# Substitutions in a nanobody against a methyltransferase

Target methyltransferase: MKGCFNDLLIRIQLKTRYRTIDKIFSHLTSEEKITFISLARSSEGMFVEIGSYLGSSSCFIAEGIQQSEKKSHLFCIDTWQNDAMSEGNKDTYKEFLNNTREYKNIISPLRGWSYDVAENFDKKVDFIFIDGDHSYEGVKKDVDLWIPKLNPGALVVMHDIGWAEGVQRVVMEDIAPMAKCEGRLPNLYWARI

Starting nanobody, numbered sequentially along the chain: QVQLVETGGGLVQPGGSLKLSCAASGSLSDIDYLGWYRQAPGKQRELVATMLNGLRIFSEDSVKGRFTISRDNAKNTVYLQMNSLKPEDTAVYYCNALDTEDTLENYWGQGTQVTVSS

The predicted pose of the binder on its target:
């Protein structure tokens, strides 16, 4: 019931209000895209995204930041090299910059591995979206490096919980036990810590 | 509030060098994220080099070993040293700075033209 009516409203918003950023290729569902706007709008300060790919989630997070009218900034961390194996697109970094150009005053890229960036990132974080390597070892490493950088009340967002056993394990063992409140969609989890 | 002004662009032959400067009107001491971008005619703007917390964390593959980002806080200036220049480096170069300590303000310069031509 909520799904049927809510899905129609979401699809209308994406095809009208968010038409430009909805065209960015992604694996996100329509509900996940709108949820990123809401989660970002409810937060303020330093935002970090690990695994930006072509910038779809980056743009929906940045849209939420813009709607909040609060002072916030999003750092996007990716090598942008893993898409060199996809058909025909050898420069996912240039595509990311083009797709996110509307938000150039909110988004700053940090090109590199998340663990190298973490070593040199000494600011506290209020919102983190972890969507890099979905293996247990990769997700666990990101969590171990980045969670200690979070301010009290920060939001942690995790993708691929619907299928990636490594992500499921890290959420269950490391994130959920510290959550003050949490929410989820079939493939998206978030917790305020 | 910080204003950024790029200088040092110009016409240079292939194999030559240029040093771009980006002068800031305010203190750069609170600015931990610094970047140089470029945009060639009809092309998308692309990131060339990034410095975070005084460390060089990124250089575009096509400029690796040839371009070096640096800063001088005493002069409130960011630099891009460009060596072994090639025609494909022809672009408008923009400097970018983000205040990560206080305001979370993101600043852009107006750009300086670099032309590499024989």
């Amino acid at each position: 019931m909520k799904g049927c009516f809510n899905d129609l409203l979401i699809r209308i918003q994406l095809k009208t209000r968010y038409r430009t950023i909805d065209k960015i290729f992604s694996h996100l569902t329509s509900e996940e895209k709108i949820t990123f706007i809401s989660l970002a709008r409810s937060s303020e300060g330093m935002f970090v995204e690990i695994g930006s790919y072509l910038g779809s989630s980056s743009c929906f997070i940045a849209e939420g930041i813009q709607q909040s009218e609060k002072k916030s900034h999003l750092f996007c961390i990716d090598t942008w090299q893993n898409d060199a194996m996809s058909e025909g697109n050898k420069d996912t970094y240039k595509e990311f910059l083009n797709n996110t150009r509307e938000y150039k005053n909110i988004i700053s890229p940090l090109r590199g591995w998340s663990y190298d960036v973490a070593e040199n990132f000494d600011k506290k974080v209020d919102f983190i979206f972890i969507d890099g390597d979905h293996s247990y070892e990769g997700v666990k490493k990101d969590v171990d490096l980045w969670i200690p950088k979070l301010n009290p009340g920060a939001l942690v967002v995790m993708h691929d919980i619907g299928w990636a056993e490594g992500v499921q394990r890290v959420v269950m063992e490391d994130i959920a036990p510290m959550a003050k409140c949490e929410g989820r969609l079939p493939n998206l989890y978030w917790a305020r810590i | 509030q910080v204003q950024l002004v790029e200088t040092g662009g110009g016409l240079v032959q292939p194999g030559g060098s240029l040093k771009l400067s980006c002068a800031a009107s305010g203190s750069l001491s609170d600015i931990d994220y610094l970047g140089w971008y470029r945009q060639a005619p009809g092309k998308q703007r692309e990131l060339v080099a990034t410095m975070l917390n005084g460390l060089r964390i990124f250089s575009e593959d096509s400029v690796k070993g040839r371009f070096t980002i640096s800063r001088d806080n005493a002069k409130n200036t960011v630099y891009l040293q460009m060596n072994s220049l090639k025609p494909e480096d022809t672009a408008v170069y923009y400097c970018n700075a983000l205040d990560t300590e206080d305001t979370l303000e993101n600043y852009w310069g107006q750009g300086t033209q670099v032309t590499v031509s024989s």

All structures and binding outcomes here are computed predictions, and none has been measured experimentally.

## Tyrosine 33 to asparagine

The first candidate changes Tyr33 in the binder's CDR1. The starting nanobody has no reliable placement on the target, so the tyrosine has no contacts to describe.

Taken alone, the Asn33 variant is predicted to bind far more tightly than the starting sequence, and it becomes the parent sequence. The binder now adopts a defined pose, although Asn33 only grazes target Phe75. The gain probably comes more from removing a bulky ring than from anything the amide adds.

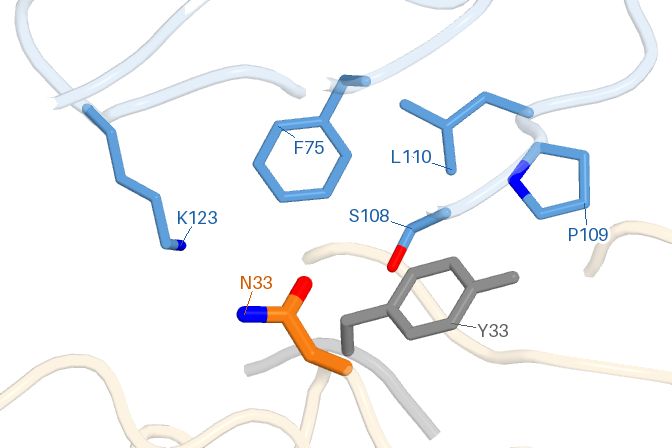
Tyrosine 33 (gray, old) to asparagine (orange, new), with target Phe75, Ser108, Pro109, Leu110 and Lys123 in blue. Each close-up shows one of several predicted models, with close polar atoms joined by dashes; a bond that most other predictions lack is treated as absent in the text.

## Leucine 104 to threonine

Binder Leu104, in CDR3, rests against target Gly45, Lys71 and Ser72 and makes a backbone hydrogen bond to His73.

The predicted call for threonine is greatly reduced binding, so the parent sequence stays. The candidate has no dependable pose. A short, polar, beta-branched side chain probably cannot cover the patch that leucine covers.

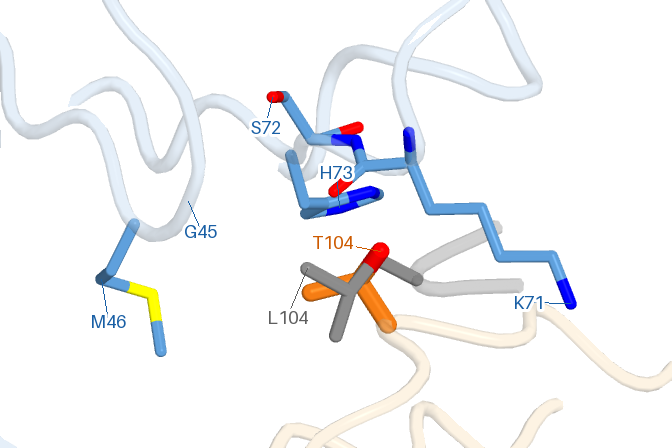
Leucine 104 to threonine, with target Gly45, Met46, Lys71, Ser72 and His73.

## Aspartate 32 to leucine

Binder Asp32, in CDR1, has no lasting contact with the target.

Leucine here presumably makes the binder superior to the parent sequence in predicted binding, and it is carried forward. Leu32 lies against target Phe75, Phe121 and Lys123, and binder Leu52 now also reaches Phe121. Two aromatic rings and the hydrocarbon stem of a lysine offer a largely nonpolar surface, which likely suits leucine better than a carboxylate that is costly to take out of water.

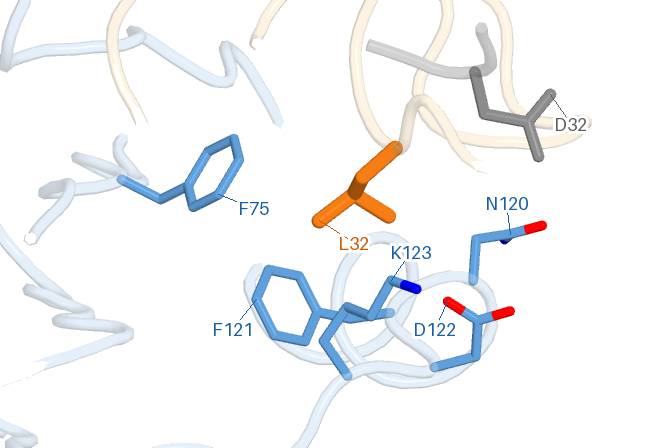
Aspartate 32 to leucine, with the old binder laid onto the new pose beside target Phe75, Phe121 and Lys123.

## Isoleucine 57 to leucine, phenylalanine 58 to histidine, leucine 104 to phenylalanine

In the binder's CDR2, Ile57 touches target Leu110 and Arg111, while Phe58 only brushes Arg111. Binder Leu104 still sits on target Gly45, Lys71 and Ser72, with its backbone bond to His73.

Taken together, these substitutions are predicted to give tighter binding than the parent sequence, and all three are kept. Leu57 holds the same contacts, and His58 lies against target Arg111 with a hydrogen bond between their backbones. Phe104 gives up the hydrogen bond but extends its packing to target Met46 and His73.

Elsewhere, binder Thr100 meets target Met46 and Phe75, and binder Glu101 forms a salt bridge with target Lys123. The binder's Gln44, Arg45 and Glu46 lose their contacts, including a salt bridge to target Lys94 and a like-charge approach to target Lys104. Broader packing may explain the gain, but this candidate cannot assign it to one substitution.

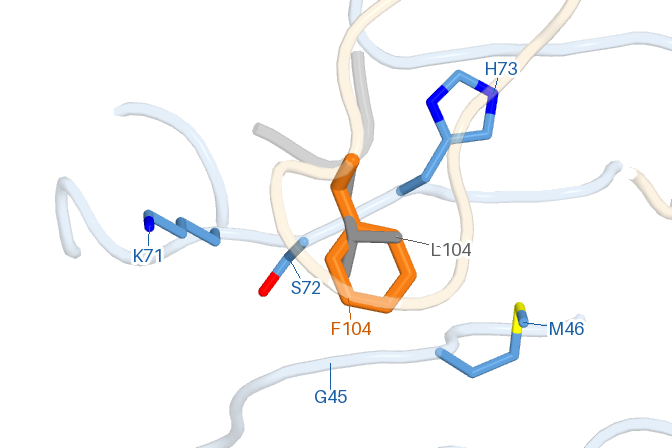
Leucine 104 to phenylalanine, with target Gly45, Met46, Lys71, Ser72 and His73.

## Glutamate 101 to aspartate

Binder Glu101, in CDR3, pairs its charge with target Lys123.

Aspartate is predicted to do essentially nothing to binding and is not adopted. The salt bridge survives, and binder Asp30 gains a backbone hydrogen bond to the same lysine. The flexible lysine can probably reach an acid of either length.

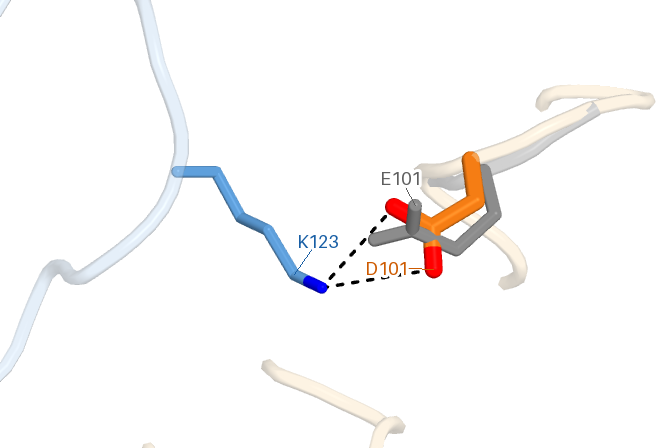
Glutamate 101 to aspartate, with target Lys123.

## Glycine 54 to asparagine, phenylalanine 104 to tryptophan, asparagine 106 to glutamine

Binder Gly54 skims target Asn120, and binder Asn106 skims target His73 and Asn105. Binder Phe104 covers the target patch of Gly45, Met46, Lys71, Ser72 and His73.

In terms of predicted binding, this set improves on the parent sequence, which it replaces. Asn54 remains marginal, Trp104 covers the same patch, and Gln106 hydrogen bonds to the backbone of target Lys104. Binder Asp30 gains its backbone bond to target Lys123, while binder Thr100 leaves target Phe75. The larger ring and the longer reach of glutamine are both plausible contributors.

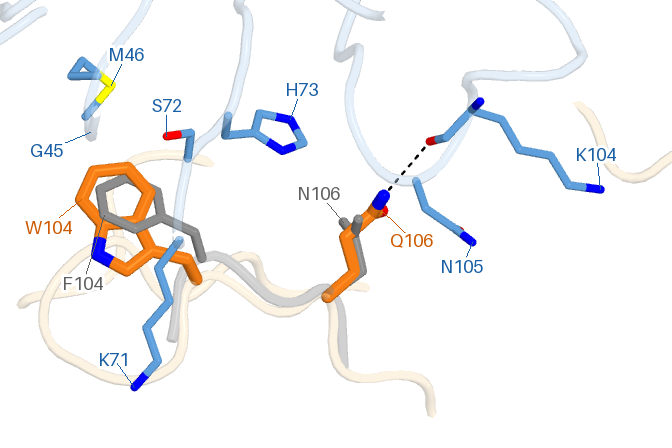
Phenylalanine 104 to tryptophan and asparagine 106 to glutamine, with target Met46, Lys71, His73, Lys104 and Asn105.

## Asparagine 33 to histidine, leucine 98 to valine, threonine 103 to serine

Binder Asn33 now rests on target Phe75, and binder Leu98 on target His73 and Phe75. Binder Thr103 hardly reaches target Lys71.

This candidate is expected to bind far less tightly than the parent sequence and is dropped. His33 adds target Leu110, Val98 and Ser103 keep the earlier partners, and binder Thr100 and Gln106 gain packing. The contacts do not explain the loss, though crowding at position 33 or a looser fit at 98 is possible.

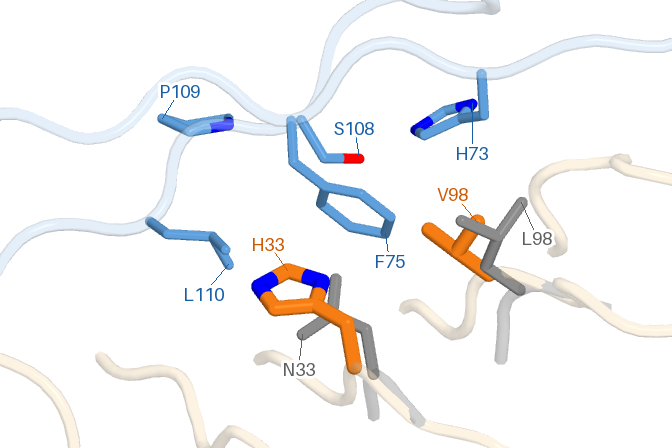
Asparagine 33 to histidine and leucine 98 to valine, with target His73, Phe75 and Leu110.

## Threonine 103 to serine

This candidate changes only binder Thr103, which lightly touches target Lys71.

The predicted call is no real change in binding, and the parent sequence stays. Ser103 is equally peripheral, so the threonine methyl group seems dispensable. This points to His33, Val98 or both as the source of the previous loss.

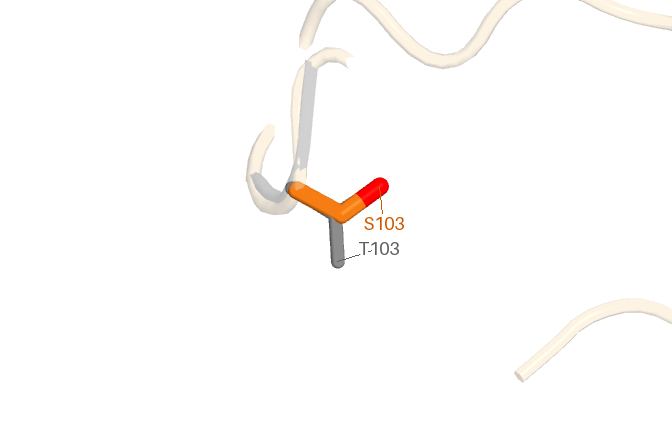
Threonine 103 to serine, with no target residue near enough to draw.

## Asparagine 53 to lysine, leucine 57 to glutamate, glutamine 106 to asparagine

Binder Asn53 hydrogen bonds to target Asp122 and to the backbone of Asn120. Binder Leu57 leans on target Leu110, and binder Gln106 bonds to the backbone of target Lys104.

As modelled, these substitutions leave the binder far inferior to the parent sequence, and none is kept. No reliable pose remains. Lysine may miss the geometry of the asparagine's bonds, glutamate brings charge to a nonpolar contact, and Asn106 may be too short, but their effects cannot be separated.

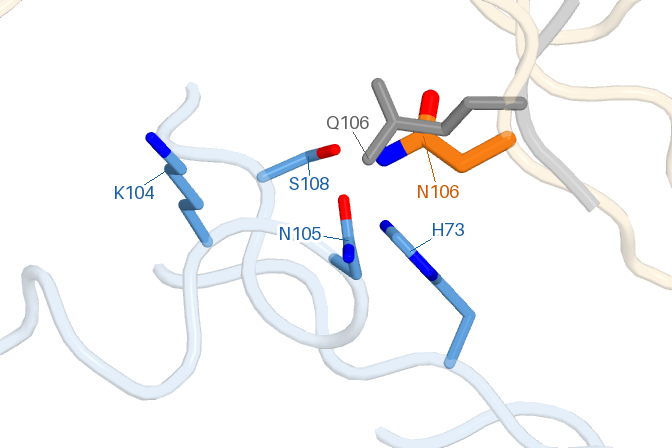
Glutamine 106 to asparagine, with target His73, Lys104, Asn105 and Ser108.

## Leucine 52 to methionine, asparagine 54 to glutamine, glutamate 101 to asparagine

Binder Leu52 nestles among target Leu110, Val117, Asn120 and Phe121. Binder Asn54 grazes target Asn120, and binder Glu101 makes the salt bridge to target Lys123.

The combined variant is predicted to bind much less tightly than the parent sequence and is set aside. Met52 trades target Val117 for Phe75, and Gln54 stays marginal. Asn101 has no stable partner, and binder Asp30 also loses its bond to target Lys123. Releasing that lysine is a likely cost, although the more flexible methionine could contribute.

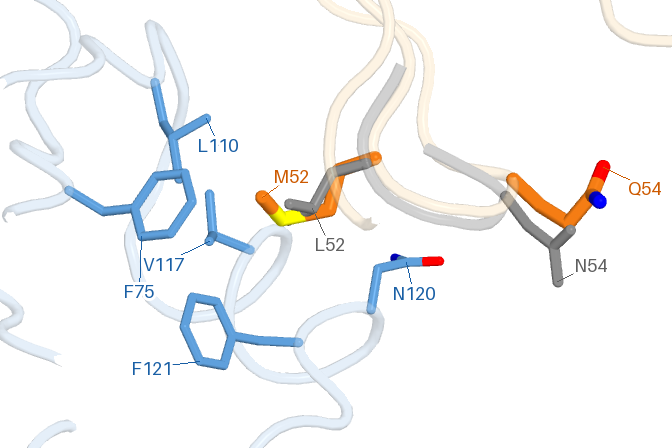
Leucine 52 to methionine and asparagine 54 to glutamine, with target Phe75, Leu110, Val117, Asn120 and Phe121.

## Aspartate 30 to tryptophan, leucine 57 to tyrosine, serine 59 to tyrosine

Binder Asp30 has its backbone bond to target Lys123, and binder Leu57 touches target Leu110. Binder Ser59 sits against target Tyr93 and makes a backbone hydrogen bond to Arg111.

The prediction is sharply reduced binding, so the parent sequence stands. None of the three aromatic residues holds a steady contact, and binder Leu55 loses target Asp116. The large rings may keep CDR2 from seating closely.

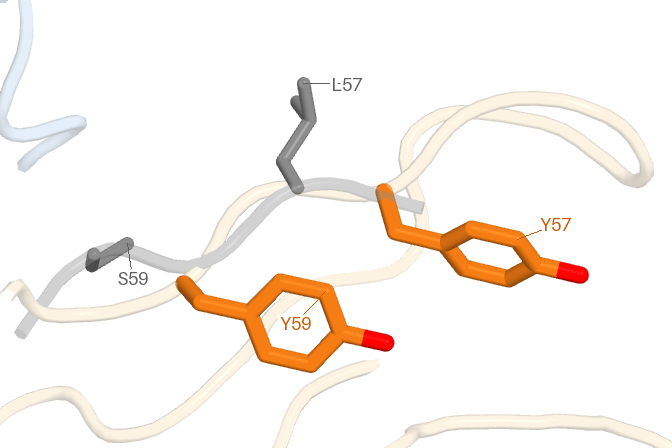
Leucine 57 to tyrosine and serine 59 to tyrosine, with the old binder laid onto the new pose and no target residue near enough to draw.

## Aspartate 102 to glycine

Binder Asp102, in CDR3, makes only glancing contact with target Lys71.

Glycine is expected to make the binder inferior to the parent sequence and is not kept. Gly102 grazes the same lysine, so the contacts offer no explanation. Glycine may loosen the loop or remove a longer-range attraction to the lysine.

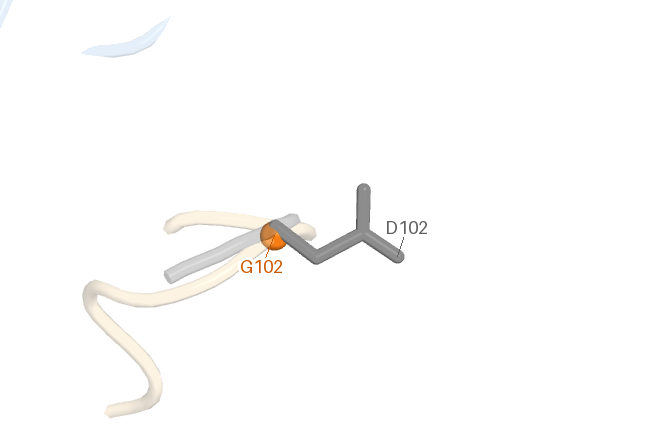
Aspartate 102 to glycine, with no target residue near enough to draw.

## Aspartate 30 to leucine, asparagine 53 to leucine, serine 59 to glycine

All three binder residues hydrogen bond to the target: Asp30 to Lys123, Asn53 to Asn120 and Asp122, and Ser59 to Arg111. Ser59 also touches target Tyr93.

As modelled, this candidate may well bind far more weakly than the parent sequence, and it is discarded. It cannot be placed on the target with confidence. Leucine cannot replace the polar bonds of Asn53, and both candidates that replace this asparagine lose their pose. That suggests an important role, although neither isolates it.

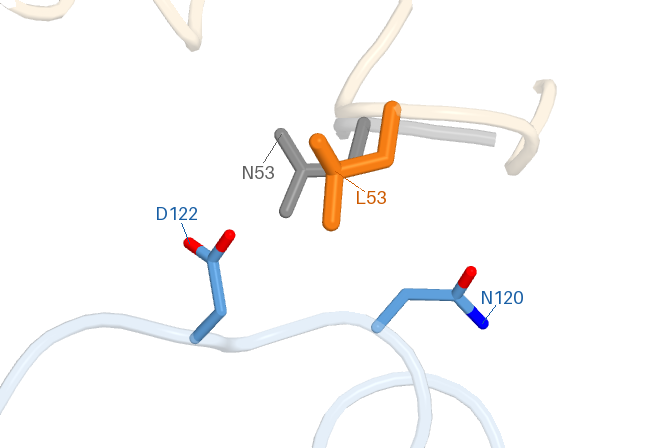
Asparagine 53 to leucine, with the variant laid onto the earlier pose beside target Asn120 and Asp122.

## Asparagine 33 to valine

Binder Asn33 lies against target Phe75.

The predicted call for valine is about the same binding, and asparagine stays. Val33 keeps the contact and binder Thr100 joins it, while binder Leu52 loses target Leu110 and Phe121. Compact size seems to matter more than polarity at position 33.

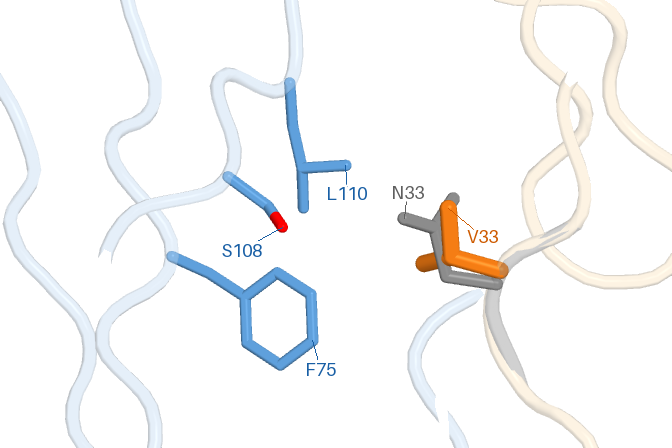
Asparagine 33 to valine, with target Phe75, Ser108 and Leu110.

## Leucine 32 to phenylalanine, asparagine 33 to arginine, asparagine 54 to tyrosine

Binder Leu32 contacts target Phe75, Phe121 and Lys123. Binder Asn33 shares Phe75, and binder Asn54 brushes target Asn120.

These larger residues are predicted to make the binder inferior to the parent sequence, which is retained. Their partners persist, and Arg33 adds a hydrogen bond to target Ser108. However, binder Asp30 loses target Lys123 and binder Leu52 loses target Phe121, so the extra bulk may displace neighboring contacts.

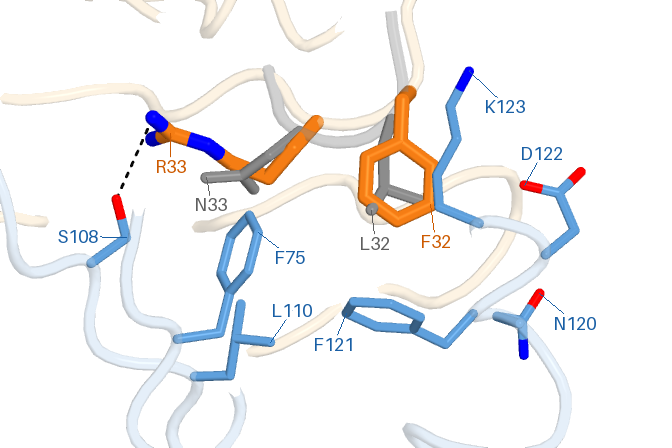
Leucine 32 to phenylalanine and asparagine 33 to arginine, with target Phe75, Ser108, Phe121 and Lys123.

## Aspartate 30 to tyrosine, serine 59 to tryptophan, tryptophan 104 to tyrosine

Binder Asp30 bonds to target Lys123, binder Ser59 engages target Tyr93 and Arg111, and binder Trp104 covers the patch around target Met46 and His73.

Together, the substitutions are expected to weaken binding greatly relative to the parent sequence, and they are dropped. Tyr104 keeps the whole patch, but Tyr30 only skims target Lys123 and Trp59 finds no steady partner. The loss therefore more likely arises at position 30 or 59.

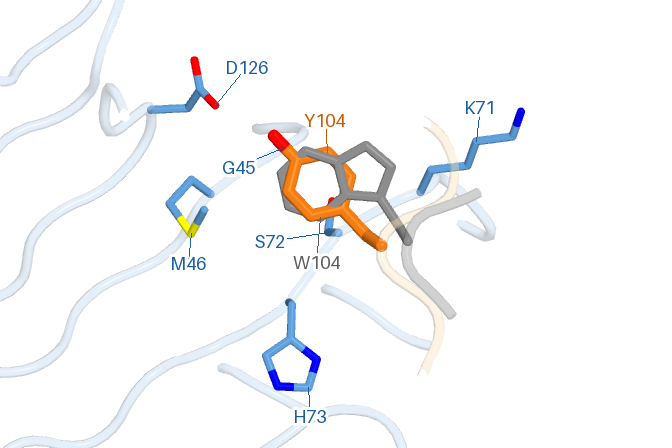
Tryptophan 104 to tyrosine, with target Gly45, Met46, Lys71, Ser72, His73 and Asp126.

## Histidine 58 to phenylalanine

In the current parent sequence, binder His58 only just touches target Arg111.

Restoring phenylalanine is predicted to reduce binding, so histidine stays. Phe58 makes the same faint contact, which leaves the difference unexplained. The result does suggest that histidine contributes to the earlier gain from changing positions 57, 58 and 104.

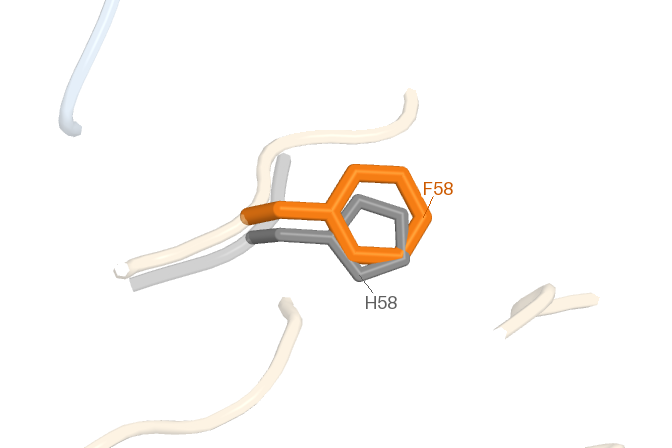
Histidine 58 to phenylalanine, with no target residue near enough to draw.

## Leucine 57 to phenylalanine, serine 59 to asparagine, tryptophan 104 to leucine

Binder Leu57 rests on target Leu110, binder Ser59 meets target Tyr93 and Arg111, and binder Trp104 spans target Gly45, Met46, Lys71, Ser72 and His73.

In terms of computed binding, this set makes the binder far inferior to the parent sequence and is not kept. Phe57 shifts to target Arg111 and Val117, Asn59 preserves the serine's contacts, and Leu104 loses target Lys71 and His73. Binder Glu105 gains a salt bridge to target Lys71 and binder Thr100 reaches target Lys123, but binder Asp30 and Glu101 both release Lys123. Reduced coverage at 104 and rearranged loop contacts are plausible causes.

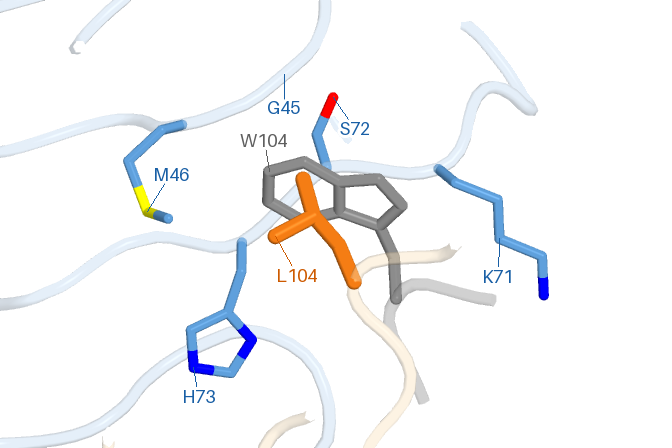
Tryptophan 104 to leucine, with target Gly45, Met46, Lys71, Ser72 and His73.

## The resulting design and what the target favors

The best design overall is the candidate that introduces Asn54, Trp104 and Gln106, and it also carries Leu32, Asn33, Leu57 and His58. Its interface is modelled with confidence, and it is predicted to bind far better than the starting nanobody.

Final sequence: QVQLVETGGGLVQPGGSLKLSCAASGSLSDILNLGWYRQAPGKQRELVATMLNNLRLHSEDSVKGRFTISRDNAKNTVYLQMNSLKPEDTAVYYCNALDTEDTWEQYWGQGTQVTVSS

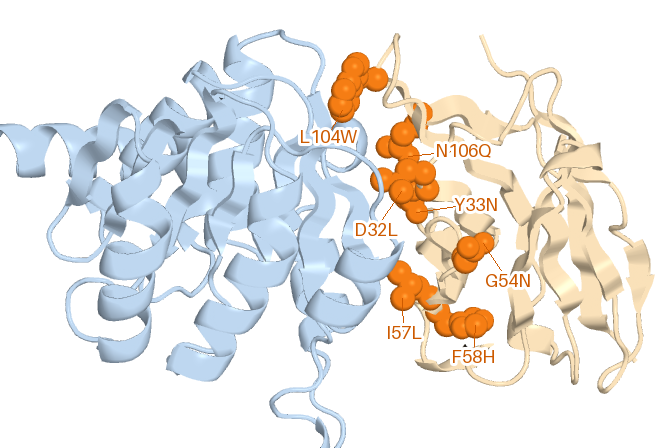
The whole final complex, with the target pale blue, the binder pale orange and the side chains that differ from the start as orange spheres.

The predictions favor nonpolar packing by binder leucines 32, 52, 55, 57 and 98 across target His73, Phe75, Leu110, Val117 and Phe121. They also favor a compact residue at binder position 33, histidine at 58, and a large aromatic at 104 to cover the patch around target Met46 and Lys71.

Polar contacts complete the modelled interface. Binder Asn53 bonds to target Asn120 and Asp122, binder Ser59 to target Arg111, and binder Gln106 to the backbone of target Lys104. Binder Asp30 and either acid at 101 hold target Lys123. The binder's framework residues Glu60 and Asp61, which no candidate varies, form salt bridges with target Lys94 and Arg111, respectively.

Single substitutions argue against aspartate at binder position 32, tyrosine at 33, phenylalanine at 58, glycine at 102 and threonine at 104. Less certainly, because the changes come in groups, the predictions disfavor bulky aromatics at 30, 57 and 59, replacing Asn53, and removing the charge at 101.